# Designing a minibinder against an HI0074 family subunit

The target is the HI0074 family nucleotidyltransferase substrate-binding subunit from the Terrabacteria group.

Target sequence: MKKFENFSSNLEVLKKADKEDLTNEFIISGIIDKFSLQFELSWKVLKELLRYEGKSQANTGSPREILKAAYTVYDFMEEETWLSMLKARNDMAHIYDGKAAAALVEVILKEYIPVFCKLQQSILDRYKGVLDKI

Starting binder sequence: PPPTDEEFDTEFDQAFRLLRQASESGDDADADRALRASAAFERRFRDIPQVQAFIVIALAFAAKFRRQRRRRRRRRQ

Modelled complex:
């Protein structure tokens, strides 16, 4: 599954973000951009998996509707955290202040990256041996 | 009177510090205090675009606090 390969590749980069100079505004911006891409890949991977499961809700282009369907199908997803990530992705165009951007990076590192890692492992466990067919 | 940039920065730092402290302590009273302070900040600065970054942060912590409470309830059952 190509989307899952892209998801995993971007996540490997994002997981290393805590090793960068977090006072550097270009690094902060890069982490936020990588988070946004990781979120996009997450809901697109979930869309493909829901289609494989035969869920008609997967025919939407709405990330919110895909996440809602995924939450009802997959017990490894905690709805509140995924909804907060959706708001982060939708509202990041309003983040102009370096202080606000740095605070968001702290949330990404401490709260969001572990959630992406849990999603990755949960997909690998659930779809072992069949990901190449999706 | 409209809030100043210095008031925004100061109150952002105060509210964020309370959220971080509650996350570290795991104490429900700290979490409730932090969420009340966050709501007050969001109300005062609702017309400032940068408030959206804080709202994202507060939602992430609120989700964490609710997870911590649910896990404690399950352990008692």
């Amino acid at each position: 599954m190509k989307k899952f390969e892209n998801f995993s590749s971007n996540l490997e980069v994002l997981k290393k973000a805590d090793k960068e100079d977090l006072t550097n505004e270009f690094i902060i911006s890069g982490i936020i951009d990588k988070f946004s891409l990781q979120f996009e890949l997450s809901w697109k991977v979930l869309k493909e998996l829901l289609r494989y499961e035969g869920k008609s809700q997967a025919n939407t282009g709405s990330p919110r509707e895909i996440l809602k369907a995924a939450y009802t199908v997959y017990d490894f997803m905690e709805e509140e955290t995924w909804l907060s990530m959706l708001k982060a992705r939708n509202d990041m165009a309003h983040i102009y202040d370096g202080k606000a951007a740095a605070a968001l990076v702290e949330v990404i590192l401490k709260e969001y990256i572990p959630v992406f890692c849990k999603l990755q492992q949960s997909i690998l466990d659930r779809y072992k041996g069949v990901l190449d067919k999706i | 009177p409209p809030p100043t940039d210095e008031e925004f920065d100061t109150e952002f730092d105060q509210a964020f510090r309370l959220l971080r402290q509650a996350s570290e302590s795991g104490d429900d009273a700290d979490a409730d205090r932090a969420l009340r302070a966050s709501a007050a900040f969001e109300r005062r600065f609702r017309d400032i675009p940068q408030v959206q970054a804080f709202i994202v942060i507060a939602l992430a912590f609120a989700a964490k606090f609710r997870r911590q409470r649910r896990r404690r309830r399950r352990r008692r059952q």

All structures and outcomes described here are computed predictions rather than laboratory measurements.

## Design 1: F16Q

Phe16, on the binder's first helix, rests against target Ala103 and Glu106. Glutamine replaces its aromatic ring with a polar amide.

The design ranks far lower than the start, and the binder can no longer be placed reliably on the target. The ring probably covers the small, nonpolar Ala103 in a way that a flexible, polar side chain cannot.

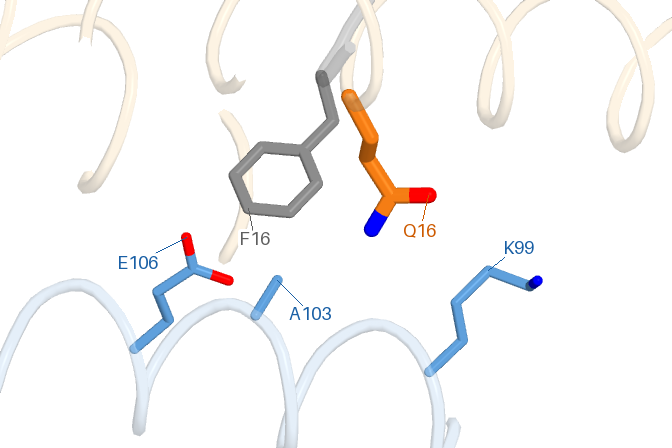
F16Q overlaid on the earlier pose, with the old side chain gray, the new one orange, and target Lys99, Ala103 and Glu106 blue. Throughout, dashed lines are the polar contacts of just the one model drawn; the description keeps to bonds found in a majority of the models.

## Design 2: R20H

One turn along, binder Arg20 forms a salt bridge with target Glu106. Here it becomes histidine.

This substitution ranks far lower than the start and leaves the binding arrangement uncertain. Histidine is shorter and mostly uncharged at neutral pH, so it likely lacks both the reach and the charge to pair with the glutamate.

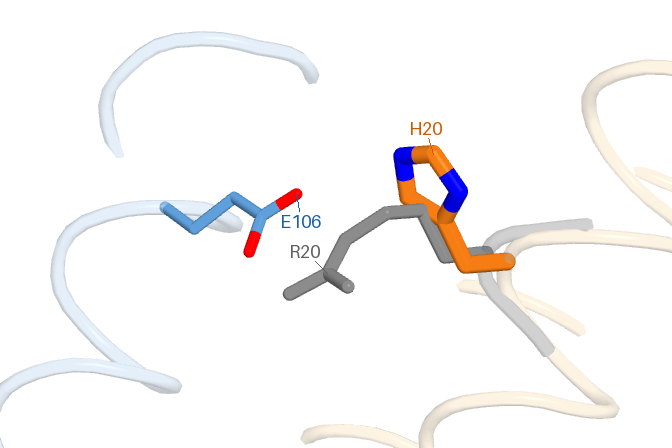
R20H beside target Glu106.

## Design 3: L59A

Leu59, on the binder's third helix, lies against target Lys87. Alanine trims its side chain to a methyl group.

The result ranks about level with the start, which is retained. Alanine still touches Lys87, suggesting that the rest of the leucine brings little net benefit.

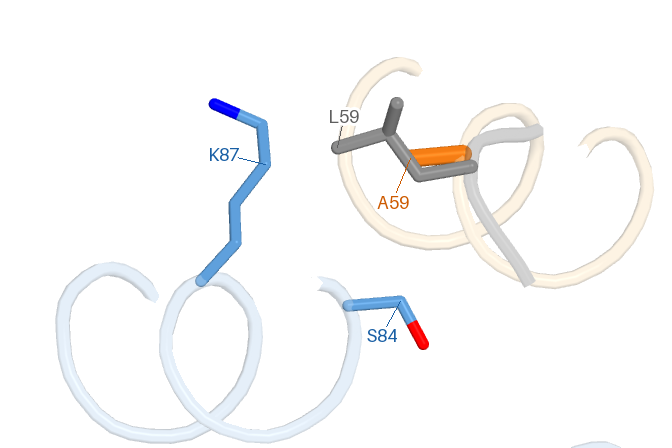
L59A with target Ser84 and Lys87.

## Design 4: F12Y

Phe12, on the binder's first helix, nestles among target Lys99, Ala100 and Ala103. Tyrosine adds a hydroxyl to its ring.

Compared with the start, the design ranks lower. No dependable arrangement emerges, but a hydroxyl may be hard to accommodate against this largely nonpolar patch, where it would need room and a hydrogen-bond partner.

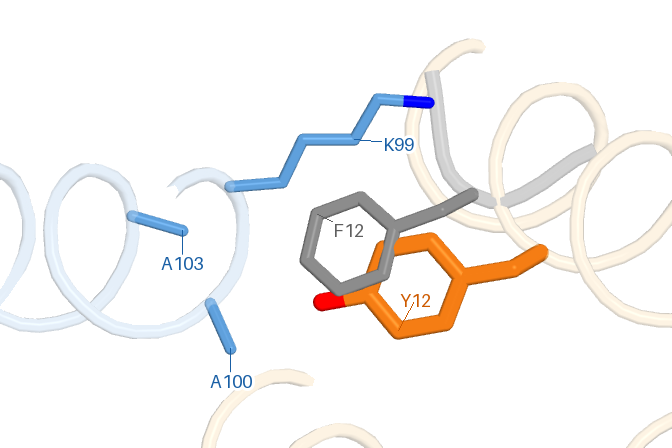
F12Y with target Lys99, Ala100 and Ala103.

## Design 5: R66P

Proline replaces Arg66, a residue of the binder's third helix that makes a salt bridge with target Glu80.

The design ranks lower than the start, and its placement is uncertain. Proline removes the charge and lacks the backbone NH that a helix uses for hydrogen bonding. Either effect could be responsible.

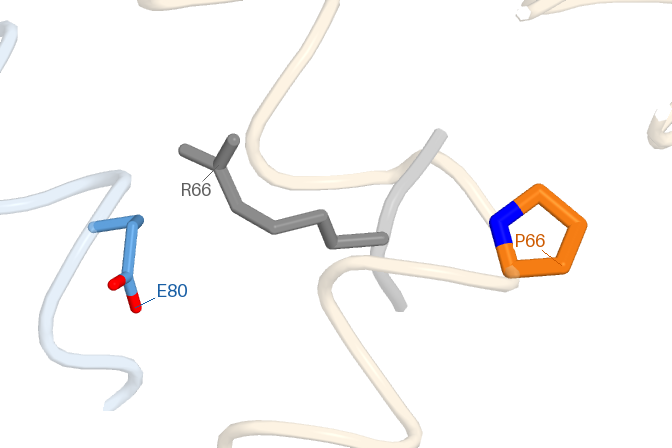
R66P beside target Glu80.

## Design 6: D13W

On the binder's first helix, Asp13 pairs with the positive charge of target Lys99. It is exchanged for tryptophan.

Tryptophan ranks lower than the starting aspartate, and the complex is too uncertain for its contacts to be read. Losing the salt bridge is a plausible cause, as is the bulk of the new ring.

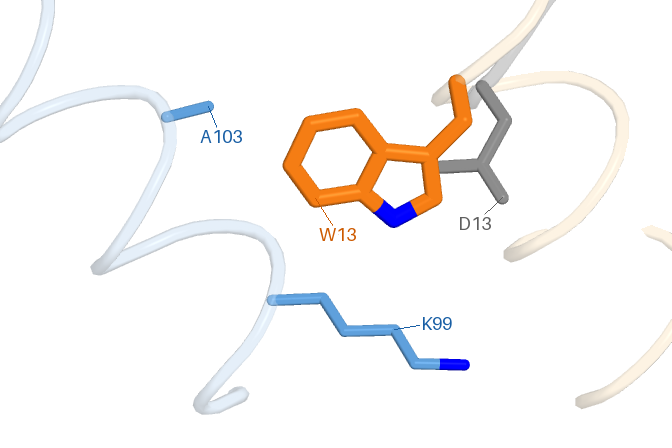
D13W with target Lys99 and Ala103.

## Design 7: L59V

Binder Leu59, which contacts target Lys87, now becomes valine, a shorter side chain that branches next to the backbone.

This design ranks higher than the start and becomes the best design so far, so L59V carries forward. Valine keeps the Lys87 contact and also meets target Ser84. Its compact branch appears to fit this stretch of target helix more closely than either leucine or alanine.

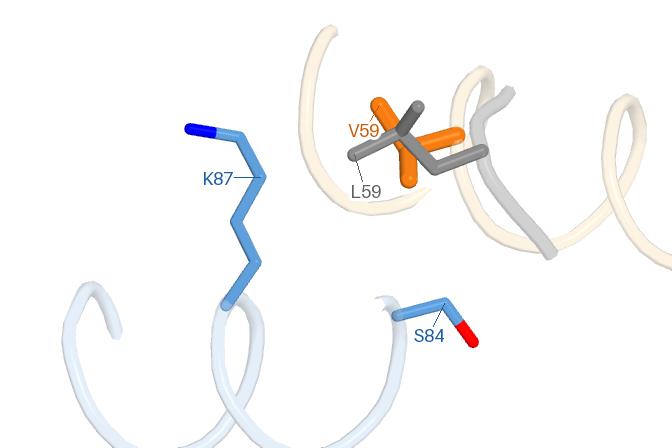
L59V with target Ser84 and Lys87.

## Design 8: F16Q

With Val59 in the binder, glutamine again replaces Phe16, whose ring still lies against target Ala103 and Glu106.

The design ranks far lower than the best design so far, again without a reliable placement. The gain on the third helix evidently does not compensate for removing this ring from the first.

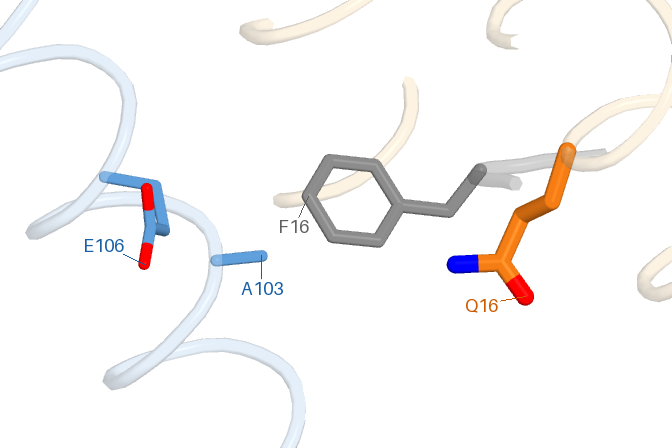
F16Q with target Ala103 and Glu106.

## Design 9: V59R

Binder Val59, in contact with target Ser84 and Lys87, changes to the long, positively charged arginine.

Arginine ranks far lower than valine, and the binder's position becomes unclear. A site that accepts alanine, leucine and valine may lack room for it, and its charge would probably be repelled by Lys87.

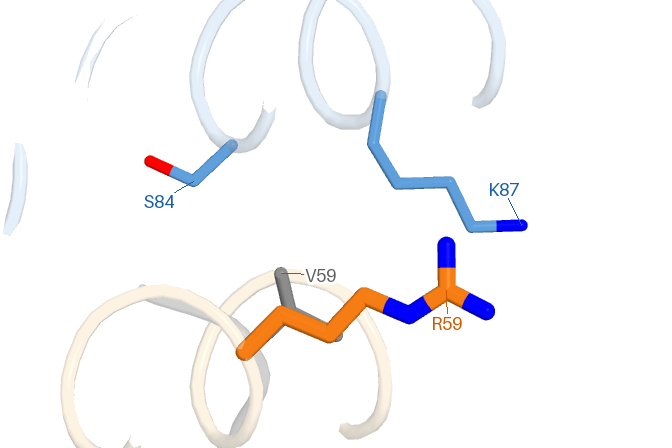
V59R with target Ser84 and Lys87.

## Design 10: Q52Y

Gln52, early in the binder's third helix, leans on target His94. Tyrosine puts an aromatic ring in its place.

Against the best design so far, this one ranks lower. Tyrosine also touches His94, so the contacts alone do not explain the drop.

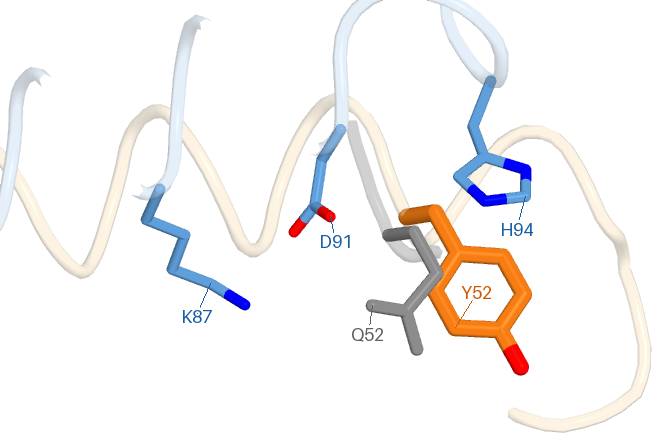
Q52Y with target Lys87, Asp91 and His94.

## Design 11: R20Q

Binder Arg20, the salt-bridge partner of target Glu106, becomes glutamine, which is polar but neutral.

The substitution ranks lower than the best design so far. Glutamine makes no consistent contact with the target, the binder shifts, and binder Arg66 loses its packing and salt bridge with target Glu80. Together with the histidine result, this suggests that arginine's length and charge help hold the whole binder in position.

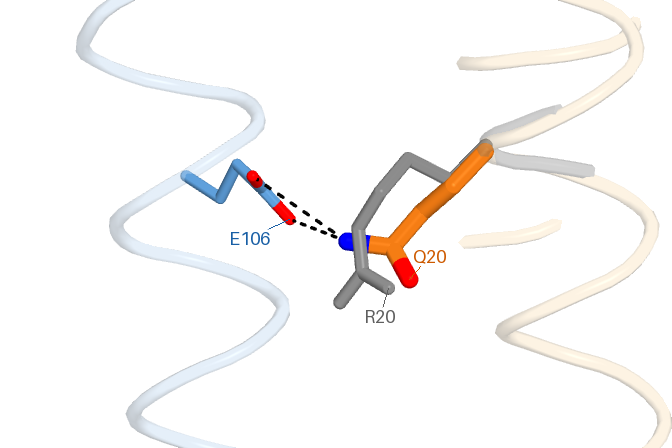
R20Q beside target Glu106.

## Design 12: A53G

Ala53, on the binder's third helix, sits against Ile95 in a target loop. Glycine removes its methyl group.

The design ranks far higher and becomes the best design so far, carrying both A53G and L59V forward. Glycine only grazes target His94, Ile95 and Ala100, so added contact is an unlikely explanation. Although glycine usually costs helix stability, removing the methyl may relieve crowding and let the surrounding helix settle against the target.

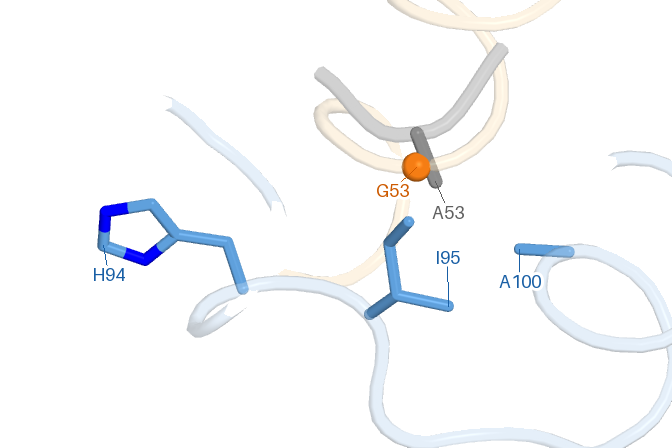
A53G with target His94, Ile95 and Ala100.

## Design 13: A60S

Midway along the binder's third helix, Ala60 now touches target Val107. Serine adds a hydroxyl to it.

This ranks lower than the best design so far. Serine forms a hydrogen bond to target Tyr112 in place of the Val107 contact. The new bond probably does not repay the lost nonpolar packing and the cost of stripping water from the hydroxyl.

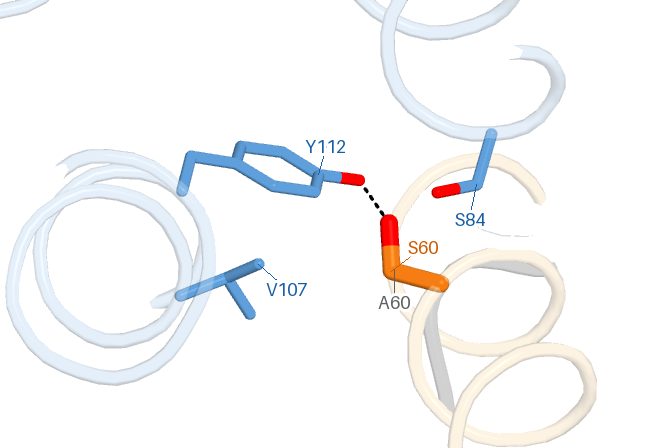
A60S with target Ser84, Val107 and Tyr112.

## Design 14: A63R

Ala63, on the binder's third helix, lies against target Glu80. Arginine brings a positive charge toward that acidic residue.

The result ranks far lower than the best design so far. Arginine forms a salt bridge with Glu80 and reaches target Leu83 and Ser84, but binder Val59 loses its contact with Ser84. Binder Arg70 also takes over from Arg71 in pairing with target Glu78. The large side chain seems to disturb the neighboring fit by more than its salt bridge is worth.

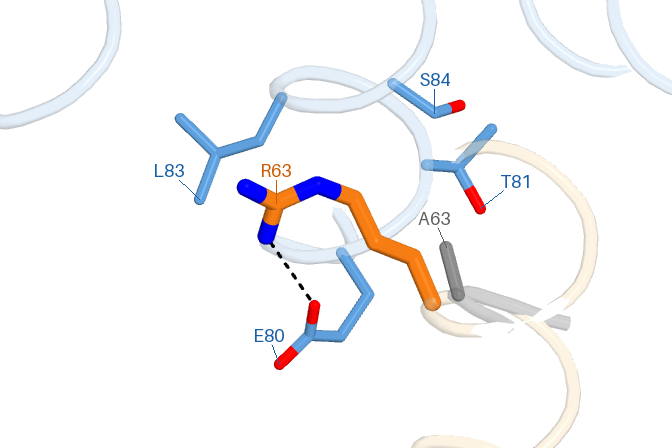
A63R with target Glu80, Thr81, Leu83 and Ser84.

## Design 15: D9Q

Asp9, on the binder's first helix, touches target Lys99 and lies near the like charge of target Asp97. Glutamine makes the position neutral.

The design ranks lower than the best design so far. The like-charge pairing disappears and the Lys99 contact remains, but binder Phe12 parts from target Ala103, and binder Arg71 loses its salt bridge to target Glu78. Aspartate's attraction to Lys99 may outweigh its repulsion from Asp97.

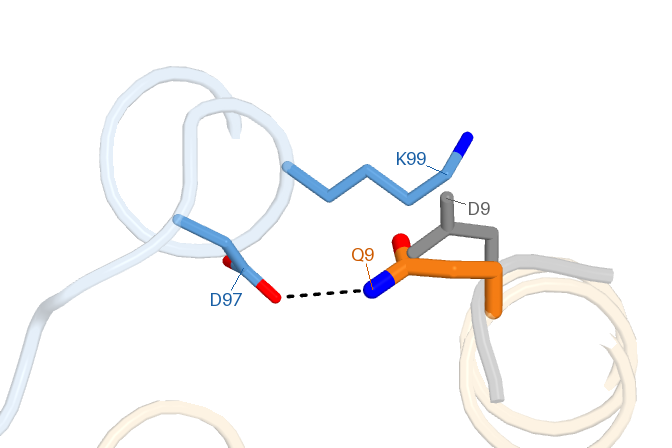
D9Q with target Asp97 and Lys99.

## Design 16: V56L

Val56, on the binder's third helix, fits against target Ala88 and Asp91. Leucine is similarly nonpolar but a carbon larger.

With leucine, the design ranks far lower than the best design so far. It keeps Ala88 but loses Asp91, and binder Val59 no longer meets target Ser84. The longer side chain likely props the helix away from the target.

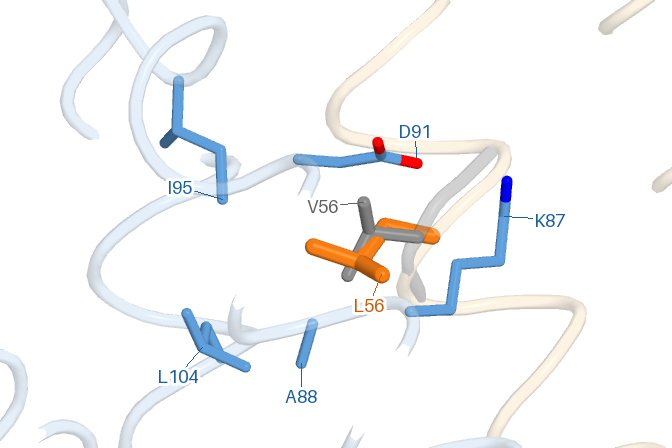
V56L with target Lys87, Ala88, Asp91, Ile95 and Leu104.

## Design 17: Q52Y

Tyrosine again replaces binder Gln52, which still contacts target His94 but now has Gly53 as its neighbor in the binder.

This time it ranks far lower than the best design so far. The His94 contact persists, while binder Phe12 loses touch with target Ala103. In both backgrounds, the rigid ring may be harder to accommodate than glutamine.

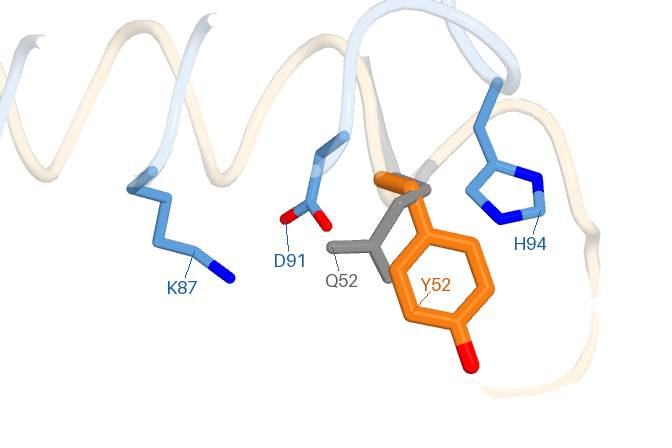
Q52Y near target Lys87, Asp91 and His94.

## Design 18: I48F

Ile48 sits in a binder loop and makes no lasting contact with the target. It becomes phenylalanine.

The ranking is essentially unchanged, and the best design so far keeps isoleucine. The ring does not engage the target either, which probably explains why the exchange matters little.

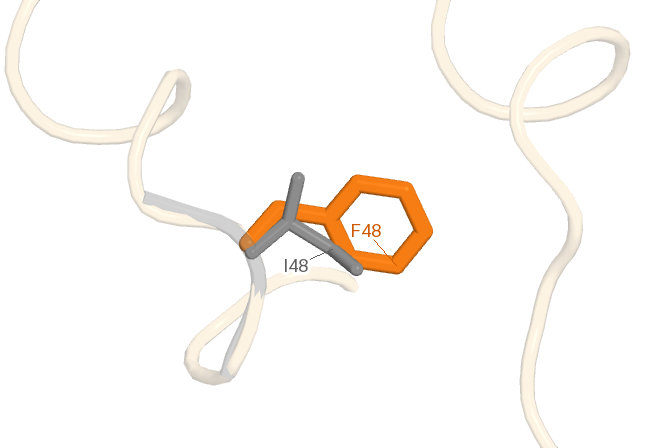
I48F, with no target residue near enough to draw.

## Design 19: R67S

Arg67, late in the binder's third helix, forms a salt bridge with Glu78 in a target loop. It changes to the small, neutral serine.

The design ranks about even with the best design so far and is not carried forward. Serine hydrogen-bonds to Glu78, which may offset the lost salt bridge.

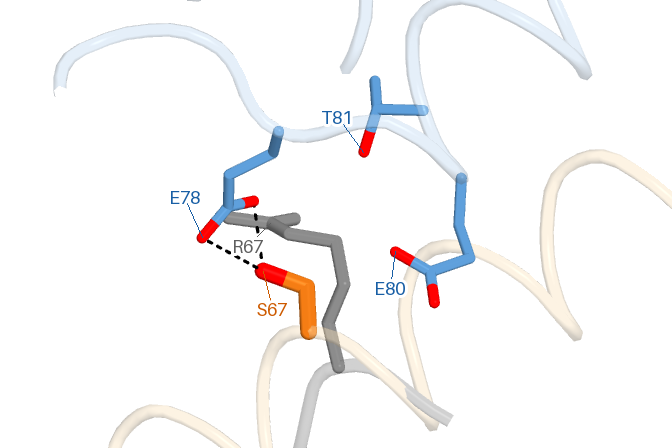
R67S with target Glu78, Glu80 and Thr81.

## The final design

The overall best is design 12, which combines A53G and L59V. It ranks far higher than the start, and its interface is predicted with confidence.

Final binder sequence: PPPTDEEFDTEFDQAFRLLRQASESGDDADADRALRASAAFERRFRDIPQVQGFIVIAVAFAAKFRRQRRRRRRRRQ

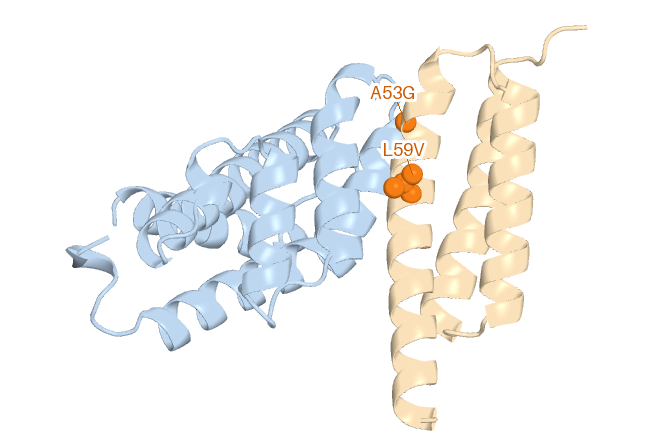
The final complex, with the target pale blue, the binder pale orange, and the A53G and L59V sites as orange spheres.

## What this target wants from a binder

The predictions favor compact side chains where the binder's third helix meets the target: glycine at 53, valine at 56 and 59, and alanine at 60 and 63. Binder Ile57 and Phe61 add nonpolar contacts around target Ala103, Leu104 and Val107, though neither is varied here.

On the first helix, they favor keeping binder Phe12 and Phe16 over target Ala103. Charged residues flank these rings, with binder Asp9 and Asp13 beside target Lys99, and binder Arg20 opposite target Glu106. Binder positions 48 and 67 appear more forgiving, each on the evidence of a single substitution.

The predictions disfavor extra bulk at binder positions 52, 56 and 63, arginine at 59, added hydroxyls at 12 and 60, and proline at 66. In these models, preserving a close fit counts for more than gaining a hydrogen bond or salt bridge at its expense.